The target is HicB from Sutterellaceae, the antitoxin of a bacterial toxin–antitoxin pair. Its sequence is: MHYRVNLRDLPNGSVEATCPDIPAFFTVQPSRPEALDFVRENLASALQTYRKKHEPIPVTSDRSATCLVYLPVRVQAKIILWNYMLKNRWRLSDLARLLGVTQTQAQRLVDLDRDLASMEAIEDAFRAIGGAFSLSEKNPGAR

The site combines a helix face, running from Glu34 through Asp37, Phe38 and Glu41 to Thr49, with a strand formed by Thr27, Val28 and Gln29. Loops add Phe25, Phe26, Pro30, Asp113 and Arg114.

The binder is a nanobody, numbered sequentially along its chain, and starts as: QVQLVESGGGLVQPGRSLRLSCAASGYDFSRWSWAWYRQAPGKQRELVASIWKSGRANYADSVKGRFTISRDNGKNTVYLQMNSLKPEDTAVYYCNVQVLNYWGQGTQVTVSS

Predicted structure:
Amino acid sequence: MHYRVNLRDLPNGSVEATCPDIPAFFTVQPSRPEALDFVRENLASALQTYRKKHEPIPVTSDRSATCLVYLPVRVQAKIILWNYMLKNRWRLSDLARLLGVTQTQAQRLVDLDRDLASMEAIEDAFRAIGGAFSLSEKNPGAR
Amino acid sequence: QVQLVESGGGLVQPGRSLRLSCAASGYDFSRWSWAWYRQAPGKQRELVASIWKSGRANYADSVKGRFTISRDNGKNTVYLQMNSLKPEDTAVYYCNVQVLNYWGQGTQVTVSS
Repeated sequence: MHYRVNLRDLPNGSVEATCPDIPAFFTVQPSRPEALDFVRENLASALQTYRKKHEPIPVTSDRSATCLVYLPVRVQAKIILWNYMLKNRWRLSDLARLLGVTQTQAQRLVDLDRDLASMEAIEDAFRAIGGAFSLSEKNPGAR
Repeated sequence: QVQLVESGGGLVQPGRSLRLSCAASGYDFSRWSWAWYRQAPGKQRELVASIWKSGRANYADSVKGRFTISRDNGKNTVYLQMNSLKPEDTAVYYCNVQVLNYWGQGTQVTVSS
């Protein structure tokens, strides 16, 4: 699972970063390396806004961009869990009841900004609602 | 109803200092990155400084060593300390919440003798 990033050099030497898959995503930073660092640090927060609006988090297989960014596997798992819950009409309250946890604890399973849920907890939650993760590697030279 | 309100602009002599503030209301931006931009008459808006949610700060070359961006998450506020002001710093200064792309209305800074 990746996200597309377009970098544009500005006349004053700074760099604009945008994300085709996240129309609101916008930053200007002093250099290309700094713009990419900003994207890596803030992409999960931008994606979180979809969850807060009770919308599917964007995903894409399109690779047409200046570069591709991969989120941490734990964040990818939360995105998969959230989108699965919406597709199958699971509410966080239903998930909390099923798992025997508080709504706050259930929210951590899909909170992209907080590092408070383990991969084991996310996997257990996904399994409890009929899902299964499959993990594969990307070839370093593949497109 | 998100609002960003800049304050602290004014007329100052070269070499003096100003401190700009940008207070947000209607949403908690403690987990977001902020930026200051400026626009002089007849010129394009340009980046001055940014502060990331991590606390990392970046500056345009023209202000490095003179300006400092900082934030107070408890007050939902970002600051720009502007030291050693020069006439070329004359502009309207805008705060911006990056990613979500919210903008303030601007505050005028004029540096002249």

All structures here are models, and every gain, loss or tie in binding is calculated rather than measured. Mutations are always in the nanobody, and each variant is compared with the working design, the best so far.

The first variant combines S33R, S54L and R56Y. Ser33 in CDR1 rests against the target's Phe38 and hydrogen-bonds to Asn42. In CDR2, Ser54 hydrogen-bonds to the target's Glu41, and Arg56 forms salt bridges with Glu34 and Asp37. Predicted affinity is far lower, and no reliable placement emerges. Crowding at position 33 and lost polar partners for the acidic helix are both plausible causes.

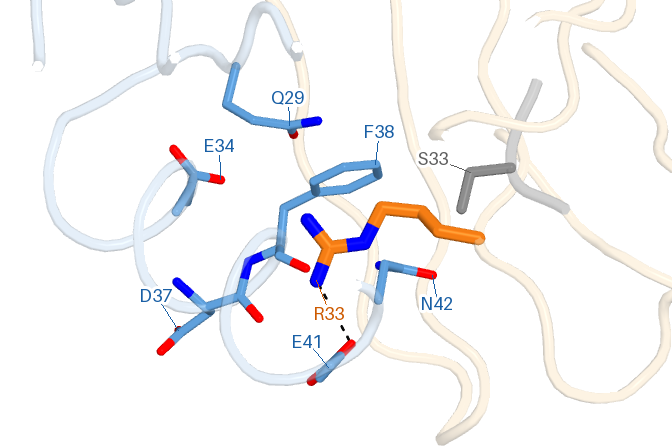
S33R near the target's Phe38 and Asn42, with the old side chain gray, the new one orange and target residues blue. Here and below, any dashes link polar atoms that lie close in one sampled model; the discussion ignores those that don't recur across predictions.

Next, S54K replaces the same serine, while N58D alters a CDR2 asparagine that hydrogen-bonds to the target's Gln29 and Glu34 and lies against Pro30. Computed binding drops sharply, leaving the binder's position uncertain. Aspartate may be repelled by Glu34, though the long lysine could also be responsible.

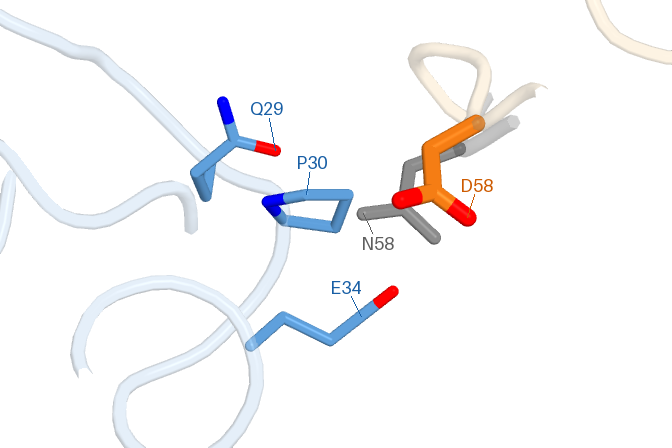
N58D beside the target's Gln29, Pro30 and Glu34.

S33I, K53I and Y59K come together. Lys53 in CDR2 hydrogen-bonds to the target's Ser45 and Glu41 backbone and pairs with Asp113, Ser33 meets Phe38 and Asn42, and Tyr59 only grazes Pro30. The variant ranks far lower and yields no trustworthy model. Isoleucine cannot make side-chain hydrogen bonds, and its branching may fit poorly at position 33.

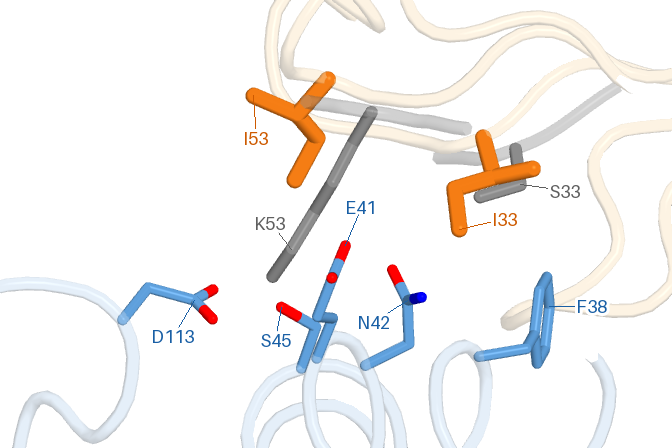
K53I and S33I with the target's Phe38, Glu41, Asn42, Ser45 and Asp113.

N58P removes the asparagine's hydrogen bonds to the target's Gln29 and Glu34, and L100E replaces a CDR3 leucine lying against Thr49. The pair is predicted to stabilize the complex and becomes the working design. Pro58 nestles against the target's Pro30 and Glu34, while Glu100 hardly reaches Thr49. The binder's Arg56 and Asn101 settle against Asp37 and Phe26, respectively, and its Arg31 eases off the like-charged Arg114. Proline may offer a snug, rigid fit, but neither mutation is tested alone.

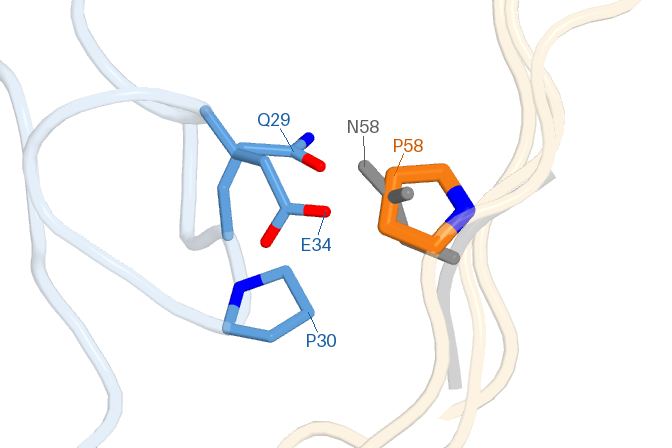
N58P next to the target's Gln29, Pro30 and Glu34.

The following variant carries R31L, Y59V and V99M. Arg31 in CDR1 hydrogen-bonds to the backbone of the target's Asp113, Tyr59 skims Pro30, and Val99 in CDR3 sits among Phe25, Phe38 and Ala46. Predicted affinity is about the same, so the working design stands. Met99 keeps both target phenylalanines and trades Ala46 for Asn42, while Leu31 and Val59 make only glancing contact. Another hydrophobic side chain can apparently serve at position 99.

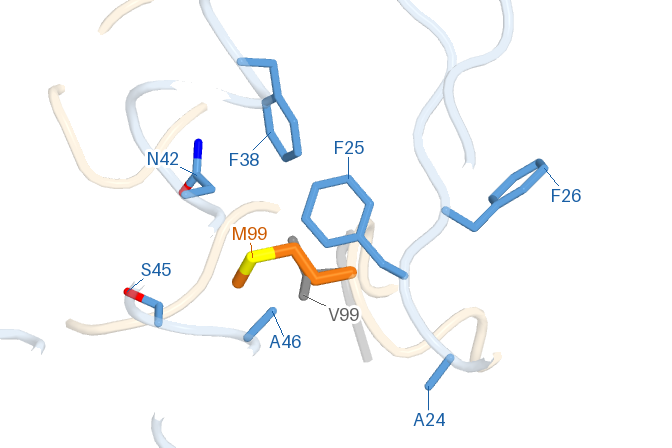
V99M among the target's Phe25, Phe38, Asn42 and Ala46.

A57T changes a CDR2 residue with no steady target contact, and Q98E a CDR3 glutamine that hydrogen-bonds to the target's Thr27 and leans on Phe38. Computed binding holds level, and neither is kept. Thr57 stays clear of the target. Glu98 adds a hydrogen bond to Gln29, and the binder's Tyr37 gains one to the Val28 backbone, but contacts lost by its Arg31 and Arg56 may offset these.

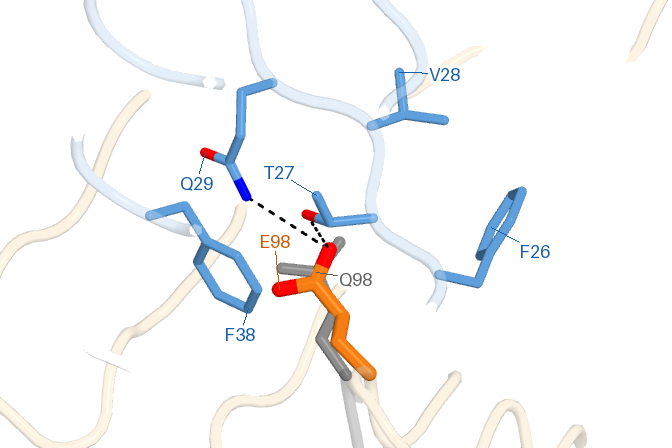
Q98E with the target's Thr27, Gln29 and Phe38.

Q98E returns alongside W34H and E100I. The binder's Trp34 in CDR1 has no lasting contact, Gln98 meets the target's Thr27 and Phe38, and Glu100 brushes Thr49. Predicted affinity is higher, and all three enter the working design. Glu98 again hydrogen-bonds to Thr27 and Gln29, but His34 stays off the target, Ile100 remains marginal, and the binder's Lys53 loses its salt bridge to Asp113. Since Q98E brought no net gain with A57T, the contacts leave this improvement unexplained.

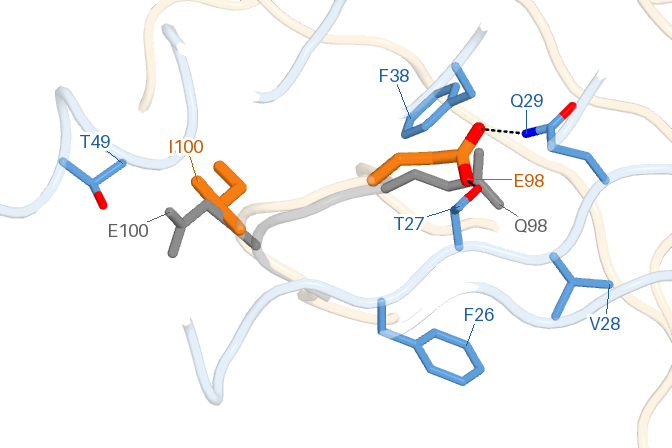
Q98E and E100I near the target's Thr27, Gln29, Phe38 and Thr49.

W52F is paired with N101D. Trp52 in CDR2 hydrogen-bonds to the target's Gln29 and spreads across Glu34, Asp37, Phe38 and Glu41, whereas Asn101 in CDR3 lightly touches Ala24 and Phe26. The variant is predicted to destabilize the complex and is dropped. Phe52 keeps most of the footprint but loses Glu34 and the hydrogen bond, and Asp101 drifts out of contact. Tryptophan's larger ring and its NH group probably both help.

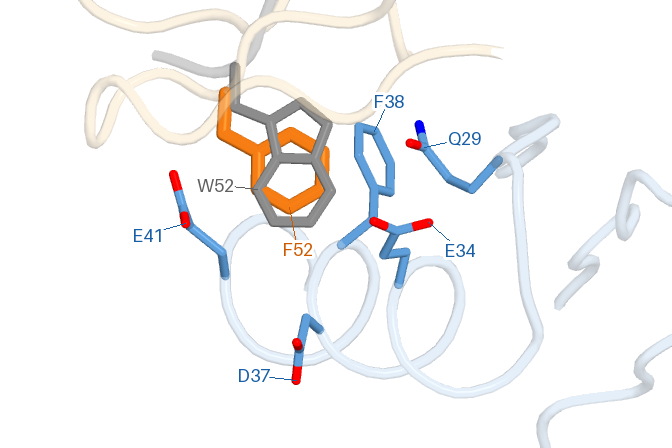
W52F against the target's Gln29, Glu34, Asp37, Phe38 and Glu41.

W52T shrinks that tryptophan further, and K53S replaces a lysine now hydrogen-bonded to the target's Ser45. Computed binding falls steeply, with no dependable arrangement of the two chains. Threonine is likely too small to bridge strand and helix as the ring does.

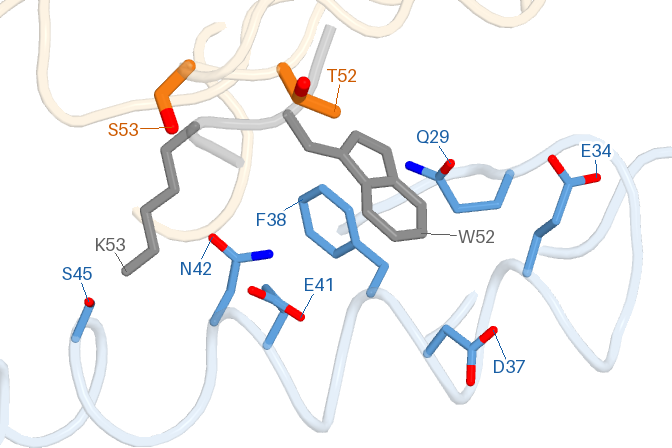
W52T and K53S facing the target's Gln29, Phe38, Glu41 and Ser45.

K53S appears again with S50Q and N101A. Ser50 in CDR2 hydrogen-bonds to the target's Gln29, Lys53 to Ser45, and Asn101 is peripheral. This variant ranks far lower and cannot be placed with confidence. Glutamine can still hydrogen-bond, so its length may be the difficulty, although K53S could contribute.

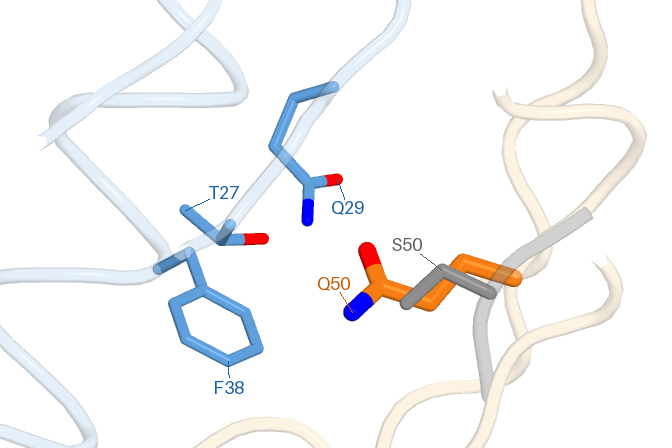
S50Q near the target's Thr27, Gln29 and Phe38.

S50I, R56K and N101F alter the serine bonded to the target's Gln29, the arginine paired with Asp37, and the asparagine beside Ala24 and Phe26. Predicted affinity is much lower, and the binding geometry is unresolved. Lysine preserves the charge, so suspicion leans toward added bulk at position 50 or 101.

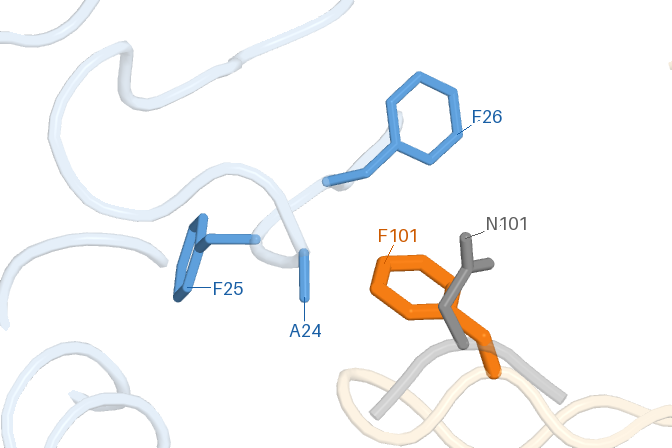
N101F beside the target's Ala24, Phe25 and Phe26.

Another variant joins S50R, S54D and V99A, affecting hydrogen bonds to the target's Gln29 and Glu41 and the hydrophobic contact with Phe25, Phe38 and Ala46. It is predicted to destabilize the complex severely, and no credible model results. Arginine may crowd Gln29, aspartate may repel Glu41, and alanine may leave a cavity.

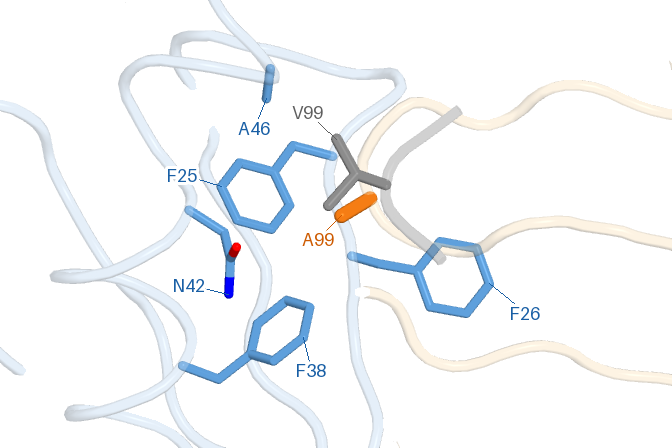
V99A among the target's Phe25, Phe38 and Ala46.

S33T, W52L and V99I change three residues that all touch the target's Phe38, with Trp52 also reaching Gln29 and the helix acids. Computed binding goes far down. Thr33 keeps Phe38 and hydrogen-bonds to Asn42, and Ile99 retains valine's partners, but Leu52 holds only Phe38 and Glu41. The lost tryptophan surface is the likeliest cause.

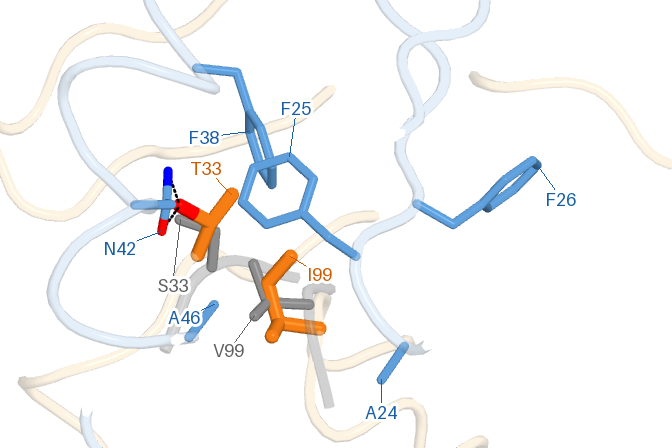
V99I and S33T with the target's Phe25, Phe38, Asn42 and Ala46.

R31D reverses a charge that pairs with the target's Asp113 but lies near Arg114, and E98A removes the glutamate bonded to Thr27 and Gln29. Predicted affinity is essentially unchanged, and the working design stays. Asp31 just grazes the target's Lys52, and Ala98 keeps only Phe38. Unless the two effects cancel, these polar contacts seem to add little, perhaps because water competes for them.

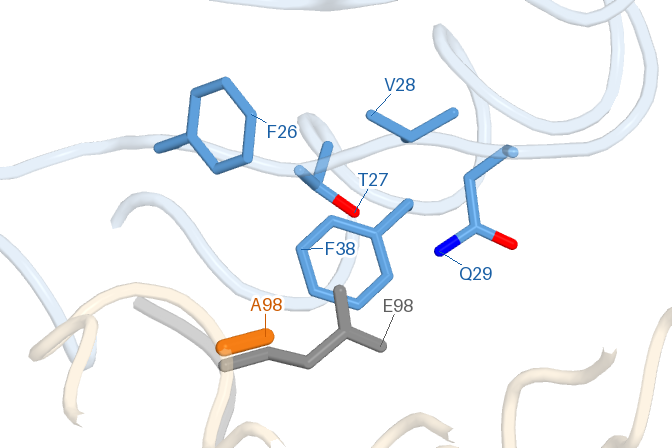
E98A near the target's Thr27, Gln29 and Phe38.

P58Y, Y59W and E98Y put large aromatics where Pro58 meets the target's Pro30 and Glu34, Tyr59 skims Pro30, and Glu98 bonds to the strand. The variant ranks lower. Tyr58 and Trp59 keep their predecessors' partners, and Tyr98 hydrogen-bonds to Gln29 and the Val28 backbone. However, the binder's Trp32, Ser54 and Arg56 lose contacts with the helix, suggesting that the bulk shifts the nanobody.

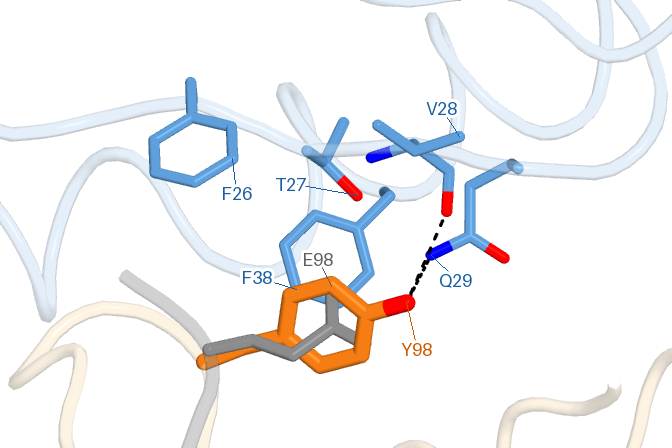
E98Y with the target's Thr27, Val28, Gln29 and Phe38.

K53T replaces the lysine bonded to the target's Ser45, and I100E the isoleucine at the edge of Thr49. Computed binding is comparable, and neither is carried forward. Thr53 only brushes the target's Asn42, and Glu100 lightly touches Ala24 and Thr49. Lysine thus appears dispensable, which hints that accompanying mutations drove the earlier losses involving position 53.

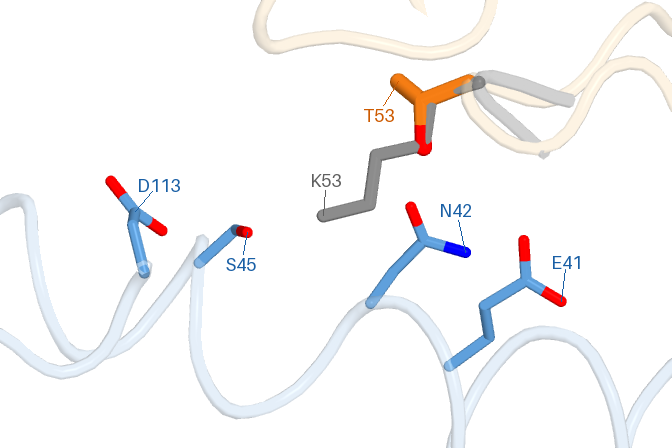
K53T near the target's Glu41, Asn42, Ser45 and Asp113.

S50Y and V99S change the serine bonded to the target's Gln29 and the valine nestled against Phe25, Phe38 and Ala46. Predicted affinity is far lower, with no convincing placement. Tyrosine may not fit at position 50, and a small polar serine would poorly match the target's aromatic rings.

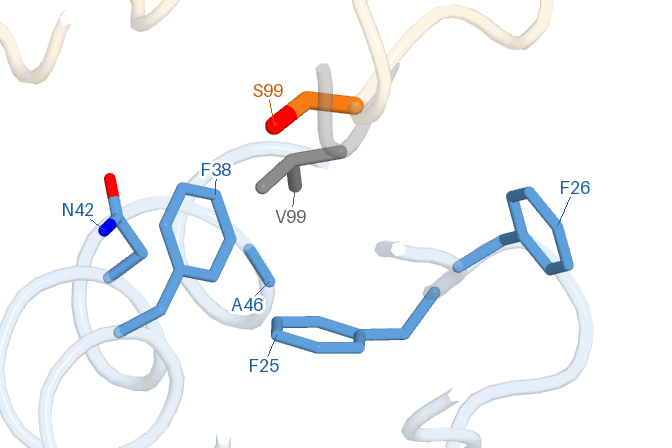
V99S, laid onto the earlier design's pose, among the target's Phe25, Phe38 and Ala46.

S50P, S54L and I100F replace the serines bonded to the target's Gln29 and Glu41 and the isoleucine near Thr49. Computed binding goes down, so the variant is set aside. Pro50 touches Gln29 without a hydrogen bond, Leu54 loses steady contact, and Phe100 lies against Thr49. Compact proline may be easier to accommodate than the larger residues tried at position 50, but the missing hydrogen bonds probably carry a cost.

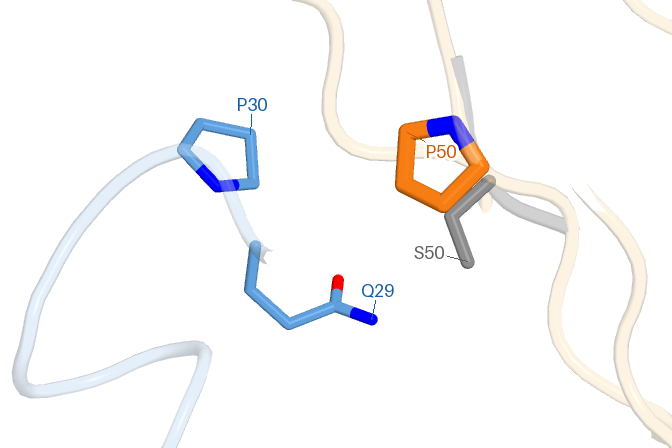
S50P beside the target's Gln29 and Pro30.

The best design overall carries W34H, N58P, Q98E and L100I. It ranks far higher than the start, and its predicted interface is confident. Its sequence is: QVQLVESGGGLVQPGRSLRLSCAASGYDFSRWSHAWYRQAPGKQRELVASIWKSGRAPYADSVKGRFTISRDNGKNTVYLQMNSLKPEDTAVYYCNVEVINYWGQGTQVTVSS

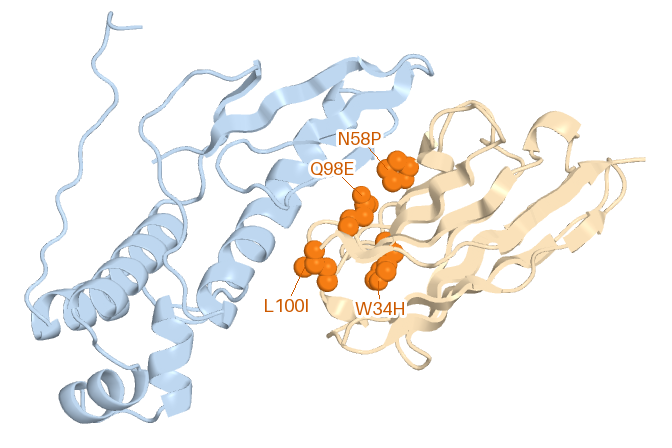
The final complex, with the target pale blue, the binder pale orange and side chains that differ from the start as orange spheres.

For this target, the predictions favor a binder anchored around Phe38 and Gln29, although combined mutations make each position's role an inference. Tryptophan at binder position 52 spans both, and a medium-sized hydrophobic residue such as valine or methionine at 99 covers the target's Phe25 and Phe38. Small serines suit binder positions 33, 50 and 54, facing the target's Phe38, Gln29 and Glu41, respectively. Arg56 complements the acidic helix, Pro58 fits against the target's Pro30, and the binder's Trp32, Tyr37 and Leu47, never varied, complete the interface. Binder positions 31, 53, 98 and 100 look more forgiving. The predictions argue against shrinking Trp52, enlarging Ser33 or Ser50, placing a tiny or polar residue at 99, and pointing acidic side chains at the target's Glu34 or Glu41.